A tyrosine on a surface loop, with a second tyrosine two residues along, marks the site studied here on a ricin B lectin domain-containing protein from Sclerotiniaceae. All structures and outcomes below are computed predictions, plausible but untested by experiment.

The target sequence is: MIAPLSSIDPLTDGKYHLVSRLSEGETTSFLGVVDGKVAITADTSTVWHFAYQSDRGSYRIWHDGTNNVLDSTQTPYNYAAVCQCHDANWQQWAARLQIDGTRPRDDHRRLAGFTLAPLNFPRNVLSVAGSGNGSLVNVLPAIAHGEEIHPTQLWFALPV

The 83-residue minibinder starts as: DLENIIELLKDIAKWAEKRGKKVKIFVVGDVKEKALKKVKKAFPDNEVTVIPRSEVEKEIEKIAENLPEEVAPVYIVFGPEDN

Here is the predicted structure of the unmutated complex.
Amino acid sequence: MIAPLSSIDPLTDGKYHLVSRLSEGETTSFLGVVDGKVAITADTSTVWHFAYQSDRGSYRIWHDGTNNVLDSTQTPYNYAAVCQCHDANWQQWAARLQIDGTRPRDDHRRLAGFTLAPLNFPRNVLSVAGSGNGSLVNVLPAIAHGEEIHPTQLWFALPV
Amino acid sequence: DLENIIELLKDIAKWAEKRGKKVKIFVVGDVKEKALKKVKKAFPDNEVTVIPRSEVEKEIEKIAENLPEEVAPVYIVFGPEDN
């Protein structure tokens, strides 16, 4: 079941790097645009502009400096892409605060992460489809245990 | 590539096992027999099955309801380069 674990919108509108919870040690895994593809990268050049859409309760997520937005694709389970902005639900992302199960129970940062669910597949979340840099992303059902979610589906916003 | 997907699935399975769950792997969409055999070989103690994209969309809640409490469904998609 992919019910929201939190009703709190986690982000103020603004510009962010998106960090995957898969980041470990000295390697940071960002969501980026590499050779025209949405992929995990160590490069910090990609900036995402979150613009809240109050009529839908979701964000439009711009690839900053371009006319393109994050797009879950209309066809289910395909890799996410950056595409010219339009008004369909596959370019609208619900951001929901999510427990970071990799942190100890007394760590106040357990609630710093979030999931991103596209409105065309609201039971699915943005997921890393691989194990390292160069991995693509798609939208898949949550891999959850209680209030915890697998790190491939957990994201952090680092203000730019 | 298929090796990266298998490594990811191993990480997910380990994560689930620490929480008392055994994964059932659903490969979504078309998959070539060779790629499917490789996944099954990597997960000899887990159920691995193929499910059409349209069935996942229609059936995701029923699948979760019909699985034992100790089994967690995991859905994965192979791209063209992974088959």
């Amino acid at each position: 079941m992919i019910a929201p674990l939190s009703s709190i919108d986690p982000l103020t509108d603004g510009k962010y790097h998106l960090v995957s919870r898969l980041s470990e040690g000295e390697t940071t895994s960002f969501l980026g645009v590499v050779d025209g593809k949405v992929a995990i990268t160590a490069d910090t050049s990609t900036v995402w502009h979150f613009a809240y859409q109050s009529d839908r309760g979701s964000y439009r997520i711009w690839h900053d400096g371009t006319n393109n937005v994050l797009d879950s694709t209309q066809t289910p389970y395909n890799y996410a892409a950056v595409c010219q902005c339009h008004d369909a639900n596959w370019q609208q992302w619900a951001a929901r605060l999510q427990i970071d199960g990799t942190r100890p129970r007394d760590d106040h940062r357990r609630l710093a992460g979030f999931t991103l669910a596209p409105l065309n597949f609201p039971r699915n979340v943005l997921s890393v489809a691989g194990s390292g840099n160069g991995s693509l992303v798609n939208v898949l059902p949550a891999i959850a245990h209680g209030e915890e979610i697998h790190p491939t589906q957990l994201w952090f916003a680092l203000p730019v | 590539d298929l090796e990266n997907i298998i490594e990811l699935l191993k990480d997910i399975a380990k994560w689930a096992e620490k929480r008392g769950k055994k994964v059932k792997i659903f490969v979504v969409g078309d998959v070539k027999e060779k790629a499917l055999k490789k996944v099954k070989k990597a997960f000899p103690d887990n159920e691995v099955t193929v499910i059409p994209r349209s069935e996942v969309e229609k059936e995701i809640e029923k699948i979760a309801e019909n699985l034992p409490e100790e089994v967690a469904p995991v859905y994965i998609v192979f791209g063209p380069e992974d088959n």

Each candidate is compared with the incumbent, the best design up to that point.

What happens when W15F in helix 1 is combined with E57F in helix 3? Computed binding goes down. The binder's Trp15 lies against target Ile143, Ala144, His145 and Glu148 through His150, while its Glu57 meets target Phe121. The candidate cannot be placed reliably on the target, so its contacts are unknown and neither edit can be blamed alone.

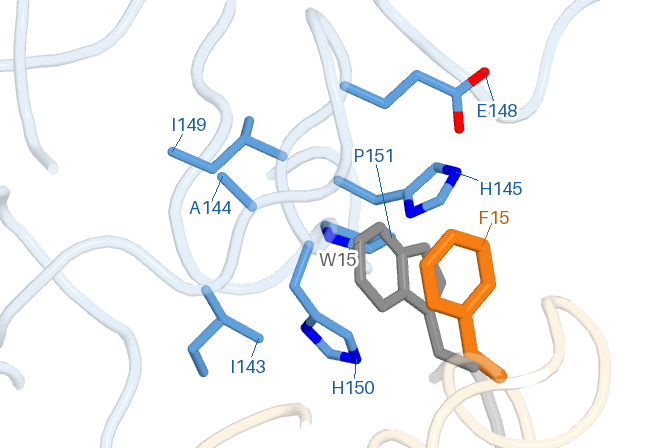
W15F, laid onto the earlier pose near target Ile143, His145 and His150, with the old side chain gray, the new one orange and target residues blue. In every panel, a dashed line is a polar contact in that particular model; the discussion ignores those that don't recur across predictions.

How does the binder fare with L8G and A16L, both in helix 1? Predicted affinity increases greatly, and this candidate becomes the incumbent. Leu8 rested on target Ala129 and Gly130, whereas Gly8 only grazes that loop, and the binder's Asn4 gains hydrogen bonds to target Ser131 and Ser135. Leu16 reaches target Ile143, which Ala16 did not, as binder Val74 loses that contact. Less bulk may let the helix settle closer while leucine adds hydrophobic packing, but their shares cannot be separated.

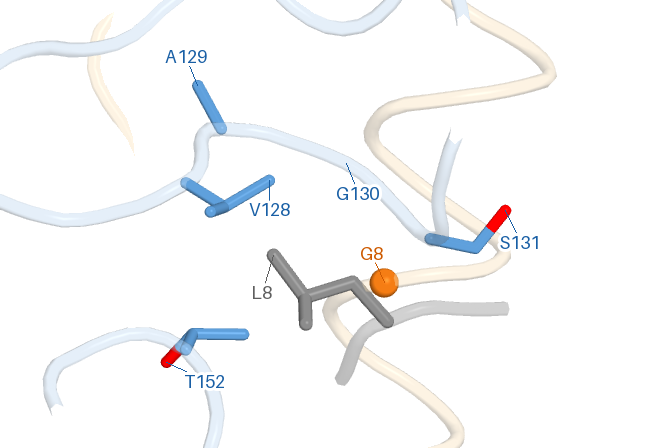
L8G beside target Ala129, Gly130 and Ser131.

Does E7A in helix 1 matter? Computed binding holds about level, and the incumbent stays. Glu7 leans on target Ser131, which alanine hardly reaches; elsewhere, binder Glu57 picks up target Pro76. The glutamate's contact with the serine appears to be worth little.

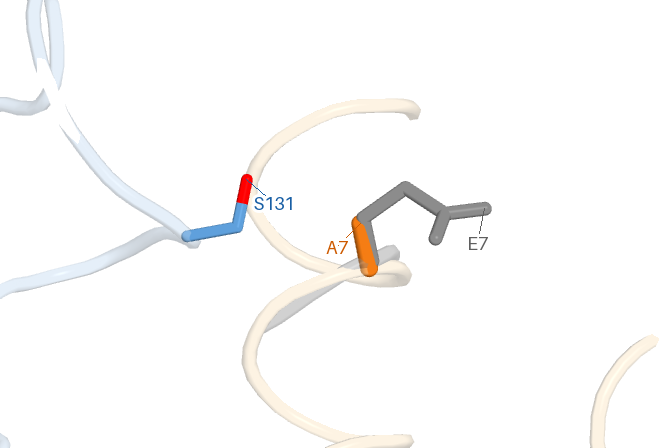
E7A beside target Ser131.

What does L9Y do in the same helix? It brings a predicted gain and is carried forward. Leu9 had no lasting contact, while the longer tyrosine brushes target Ala129, Asn138 and Leu140. Binder Arg53 also gains a hydrogen bond to the backbone of target Tyr77, and binder Glu81 a salt bridge to target Lys37, so the benefit may be partly indirect.

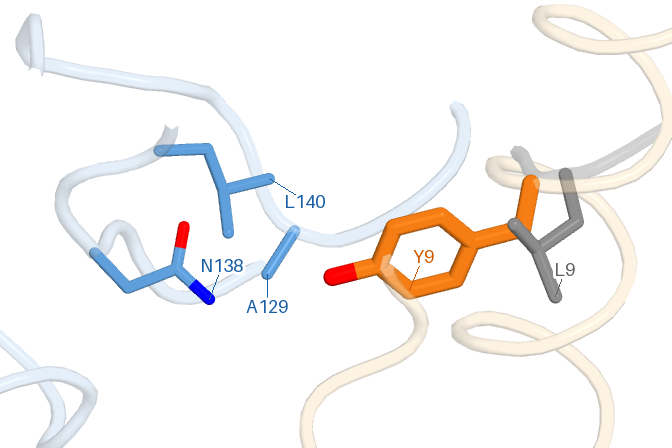
L9Y near target Ala129, Asn138 and Leu140.

What follows from I12M, one helical turn along? The modelled interaction is essentially unchanged, so Ile12 stays. Methionine keeps isoleucine's contacts with target Ile143 and His150 and adds Thr152, while binder Tyr9 gains a hydrogen bond to target Asn138. Either hydrophobic side chain seems to cover this patch adequately.

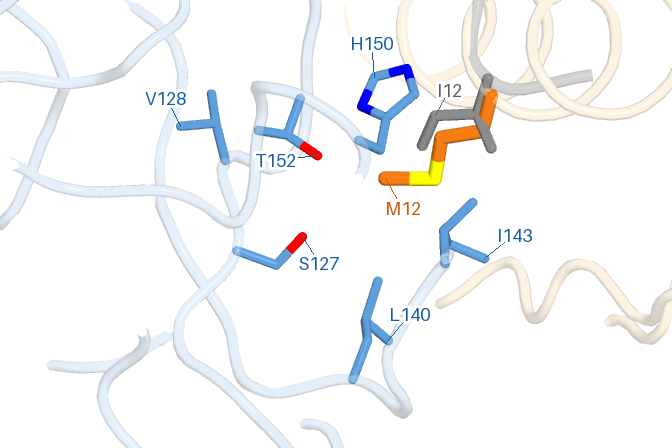
I12M among target Leu140, Ile143, His150 and Thr152.

How does Y9M compare with the incumbent? Predicted affinity is about the same, and tyrosine is retained. Methionine trades the ring's light touches for firmer packing on target Ala129, suggesting that this position need not be aromatic.

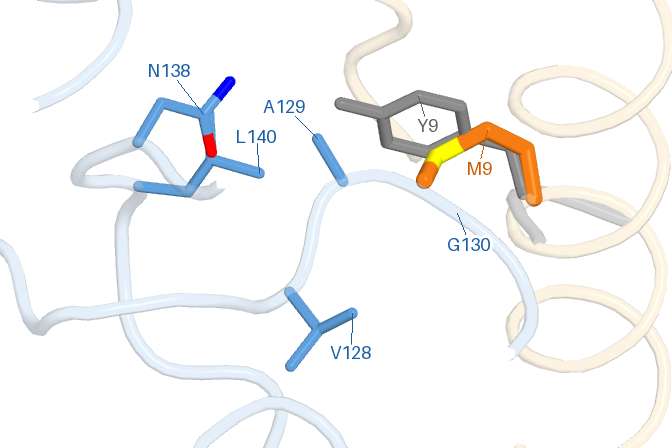
Y9M near target Ala129, Asn138 and Leu140.

What about K21Q, in the loop after helix 1? Computed binding scarcely moves, and the edit is dropped. Lysine and glutamine both merely skim target His145, so the positive charge probably contributes little at this edge.

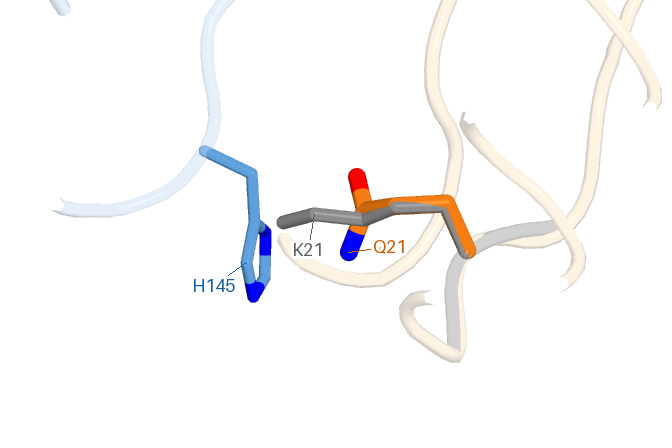
K21Q beside target His145.

What results from pairing L16R in helix 1 with E57F in helix 3? The pair produces a large predicted loss. Arg16 still meets target Ile143, and Phe57 still meets target Pro76 and Phe121, but binder Arg53 loses its bond to the target's Tyr77 backbone. A charge against hydrophobic isoleucine is plausibly costly, although E57F, present in an earlier losing pair, may also contribute.

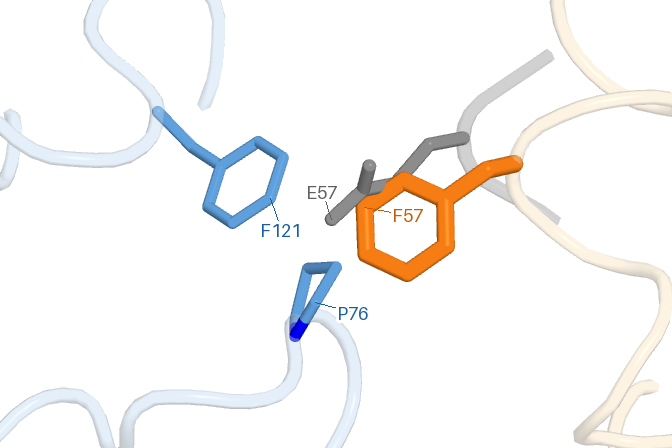
E57F beside target Pro76 and Phe121.

How do E57M and E61R, both in helix 3, affect the design? The modelled interaction gets weaker. Methionine preserves the packing on target Pro76 and Phe121, but Arg61 gives up Glu61's salt bridge to target Arg123 and finds no stable partner. Putting like charges together is a likely cause, though the edits are not tested apart.

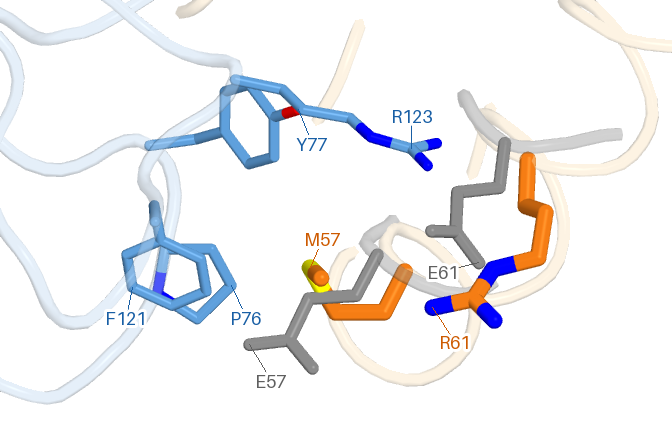
E57M and E61R near target Pro76, Tyr77, Phe121 and Arg123.

What is the effect of N4Y, near the start of helix 1? Computed binding goes down sharply. Asn4 hydrogen-bonds to target Ser131, including its backbone, and to Ser135. Tyrosine manages only a backbone-to-backbone bond with Ser131. A compact amide apparently fits these serines in a way that a bulky ring cannot.

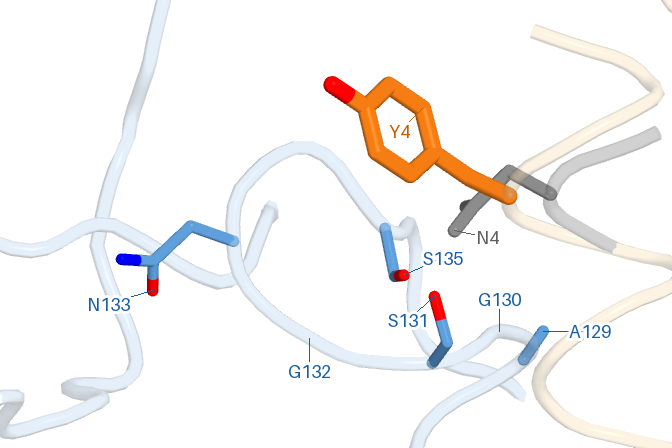
N4Y near target Ser131, Gly132 and Ser135.

Does shortening a helix 1 side chain with E7D make a difference? There is no appreciable predicted change, and Glu7 remains. Aspartate keeps the charge but loosens the contact with target Ser131. Together with the alanine result, this suggests a tolerant position.

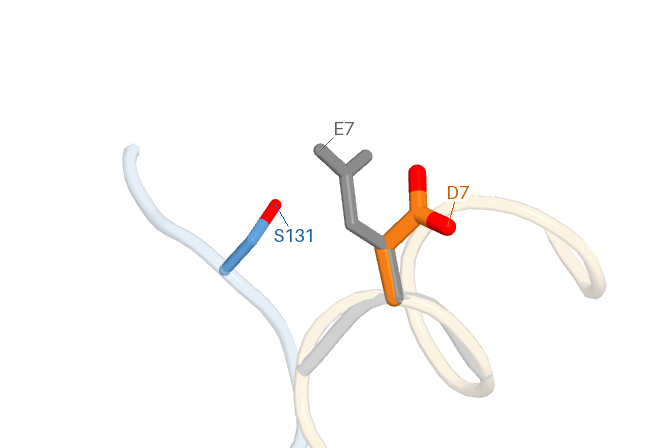
E7D beside target Ser131.

What comes of A64L in helix 3 together with D82L in the C-terminal loop? Predicted affinity decreases greatly. Unlike Ala64, Leu64 just reaches target Arg123, while Leu82 stays against target Tyr79 but loses aspartate's hydrogen bond to it. Binder Glu57 and Glu81 also let go of target Phe121 and Lys37, respectively, and new contacts from binder Tyr9 and Tyr75 do not compensate. The lost polar bonds may matter, but either edit could be responsible.

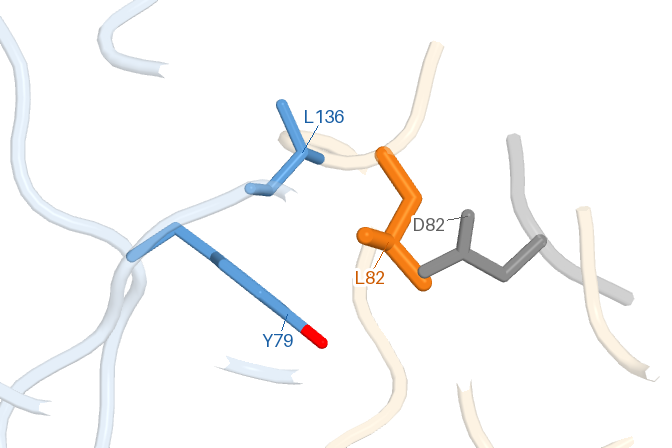
D82L near target Tyr79 and Leu136, with the old binder laid onto the new pose.

Where do G8A in helix 1 and R53E in helix 3 lead? They are predicted to diminish binding severely. Arg53 bonded to target Asn78 and the backbones of Pro76 and Tyr77; glutamate, which cannot donate such hydrogen bonds, makes no lasting contact. Ala8 presses on target Gly130, and binder Asn4 loses its bonds to the serines. Even a methyl group may hold the helix away, though the cost cannot be divided between the edits.

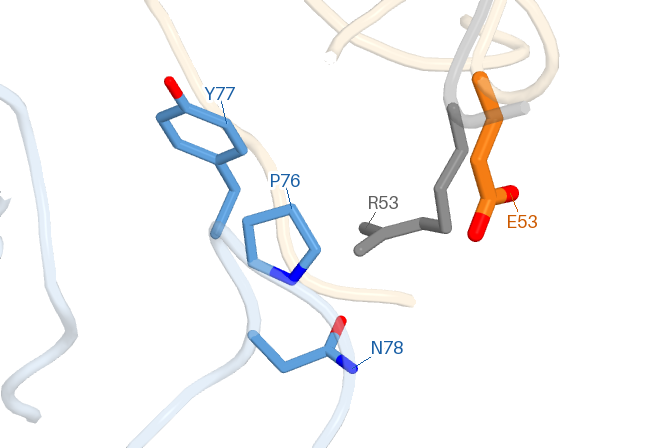
R53E near target Pro76, Tyr77 and Asn78.

What happens with Y75F in strand 3? The modelled interaction gets much weaker. Both rings sit on target Pro141, so the local contacts do not explain the result. Elsewhere, binder Arg53 loses its bond to the target's Tyr77 backbone and binder Glu81 its bridge to target Lys37, hinting that the hydroxyl helps maintain the binder's shape or pose.

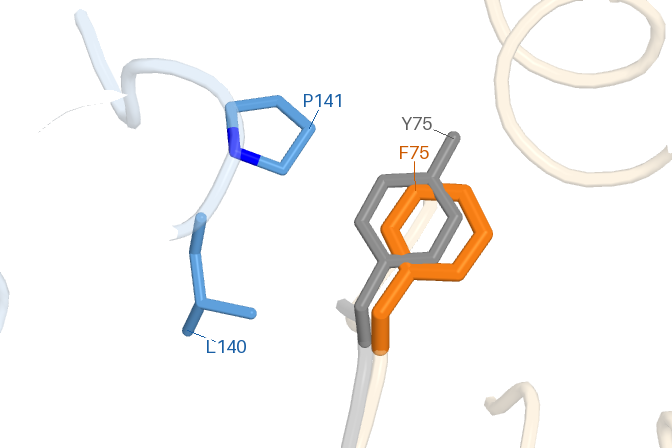
Y75F beside target Leu140 and Pro141.

How does F78L, in the same strand, turn out? Computed binding goes up, making this candidate the incumbent. Neither phenylalanine nor leucine has a steady contact with the target, but binder Tyr9 now rests properly on target Leu140. An adjustment within the binder's fold is a possible explanation.

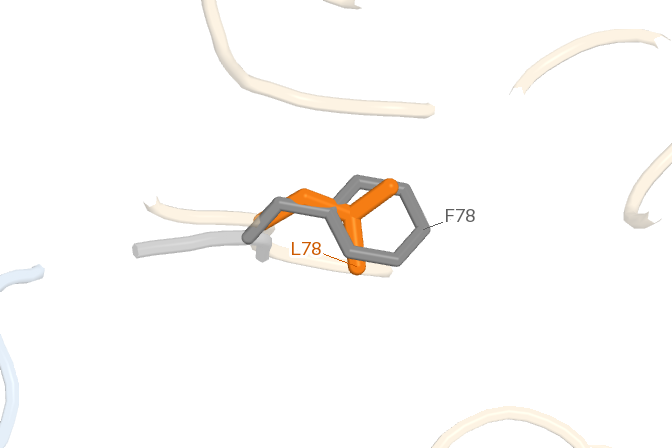
F78L, with no target residue close enough to be drawn.

What does Y9F do in helix 1? Predicted affinity stays about level, so Tyr9 is kept. Phenylalanine retains the contact with target Leu140 and adds Ala129, and the hydroxyl here seems dispensable.

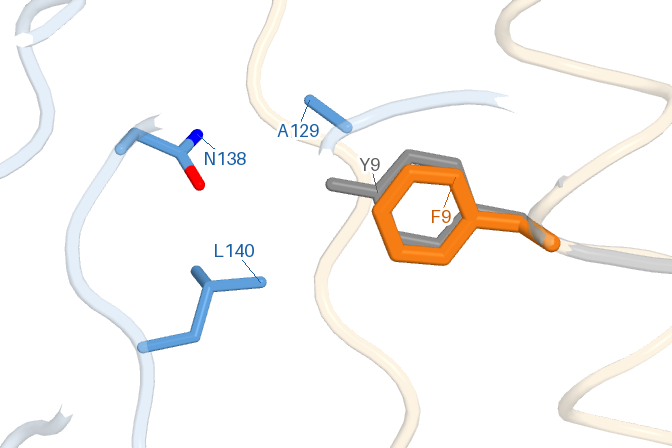
Y9F near target Ala129, Asn138 and Leu140.

The best design overall carries L8G, L9Y, A16L and F78L. Its computed binding is far stronger than that of the starting design, and its interface is predicted with confidence.

Its sequence is: DLENIIEGYKDIAKWLEKRGKKVKIFVVGDVKEKALKKVKKAFPDNEVTVIPRSEVEKEIEKIAENLPEEVAPVYIVLGPEDN

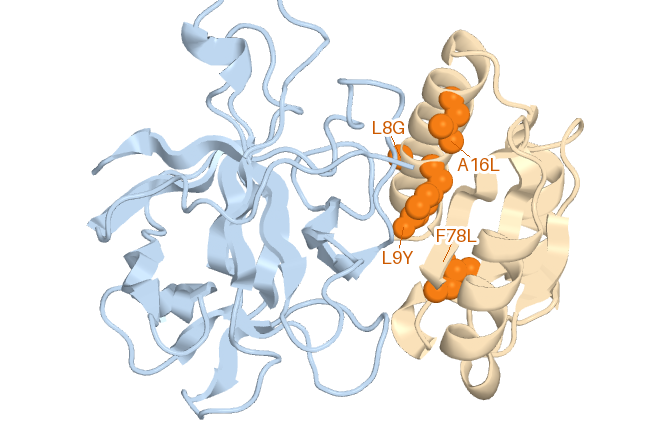
The final complex, with the target pale blue, the binder pale orange and the side chains that differ from the start as orange spheres.

Along binder helix 1, the predictions favor a small hydrogen-bonding Asn4 for target Ser131 and Ser135, with glycine at position 8 leaving room beside that loop. Tyrosine, phenylalanine or methionine suits position 9. Hydrophobic side chains at 12 and 16 join Trp15 around target Ile143, flanked by binder Asp11 bonding to target His150 and binder Arg19 pairing with target Glu148. Binder positions 7 and 21 tolerate the edits tried.

Across the rest of the interface, the favored binder sets Val56, Ile60 and Val77 against target Tyr77, with Arg53 donating hydrogen bonds to that loop. It keeps Glu57 on target Pro76 and Phe121, acidic Glu61 for target Arg123, Asp82 for target Tyr79, and Tyr75, hydroxyl included, on target Pro141, with leucine at 78 away from the contact surface. The predictions argue against tyrosine at binder position 4 and phenylalanine at 75. Less certainly, because the edits came in pairs, they also discourage added bulk at 8, a smaller ring at 15, positive charge at 16 or 61, negative charge at 53, and large hydrophobic replacements at 57, 64 or 82.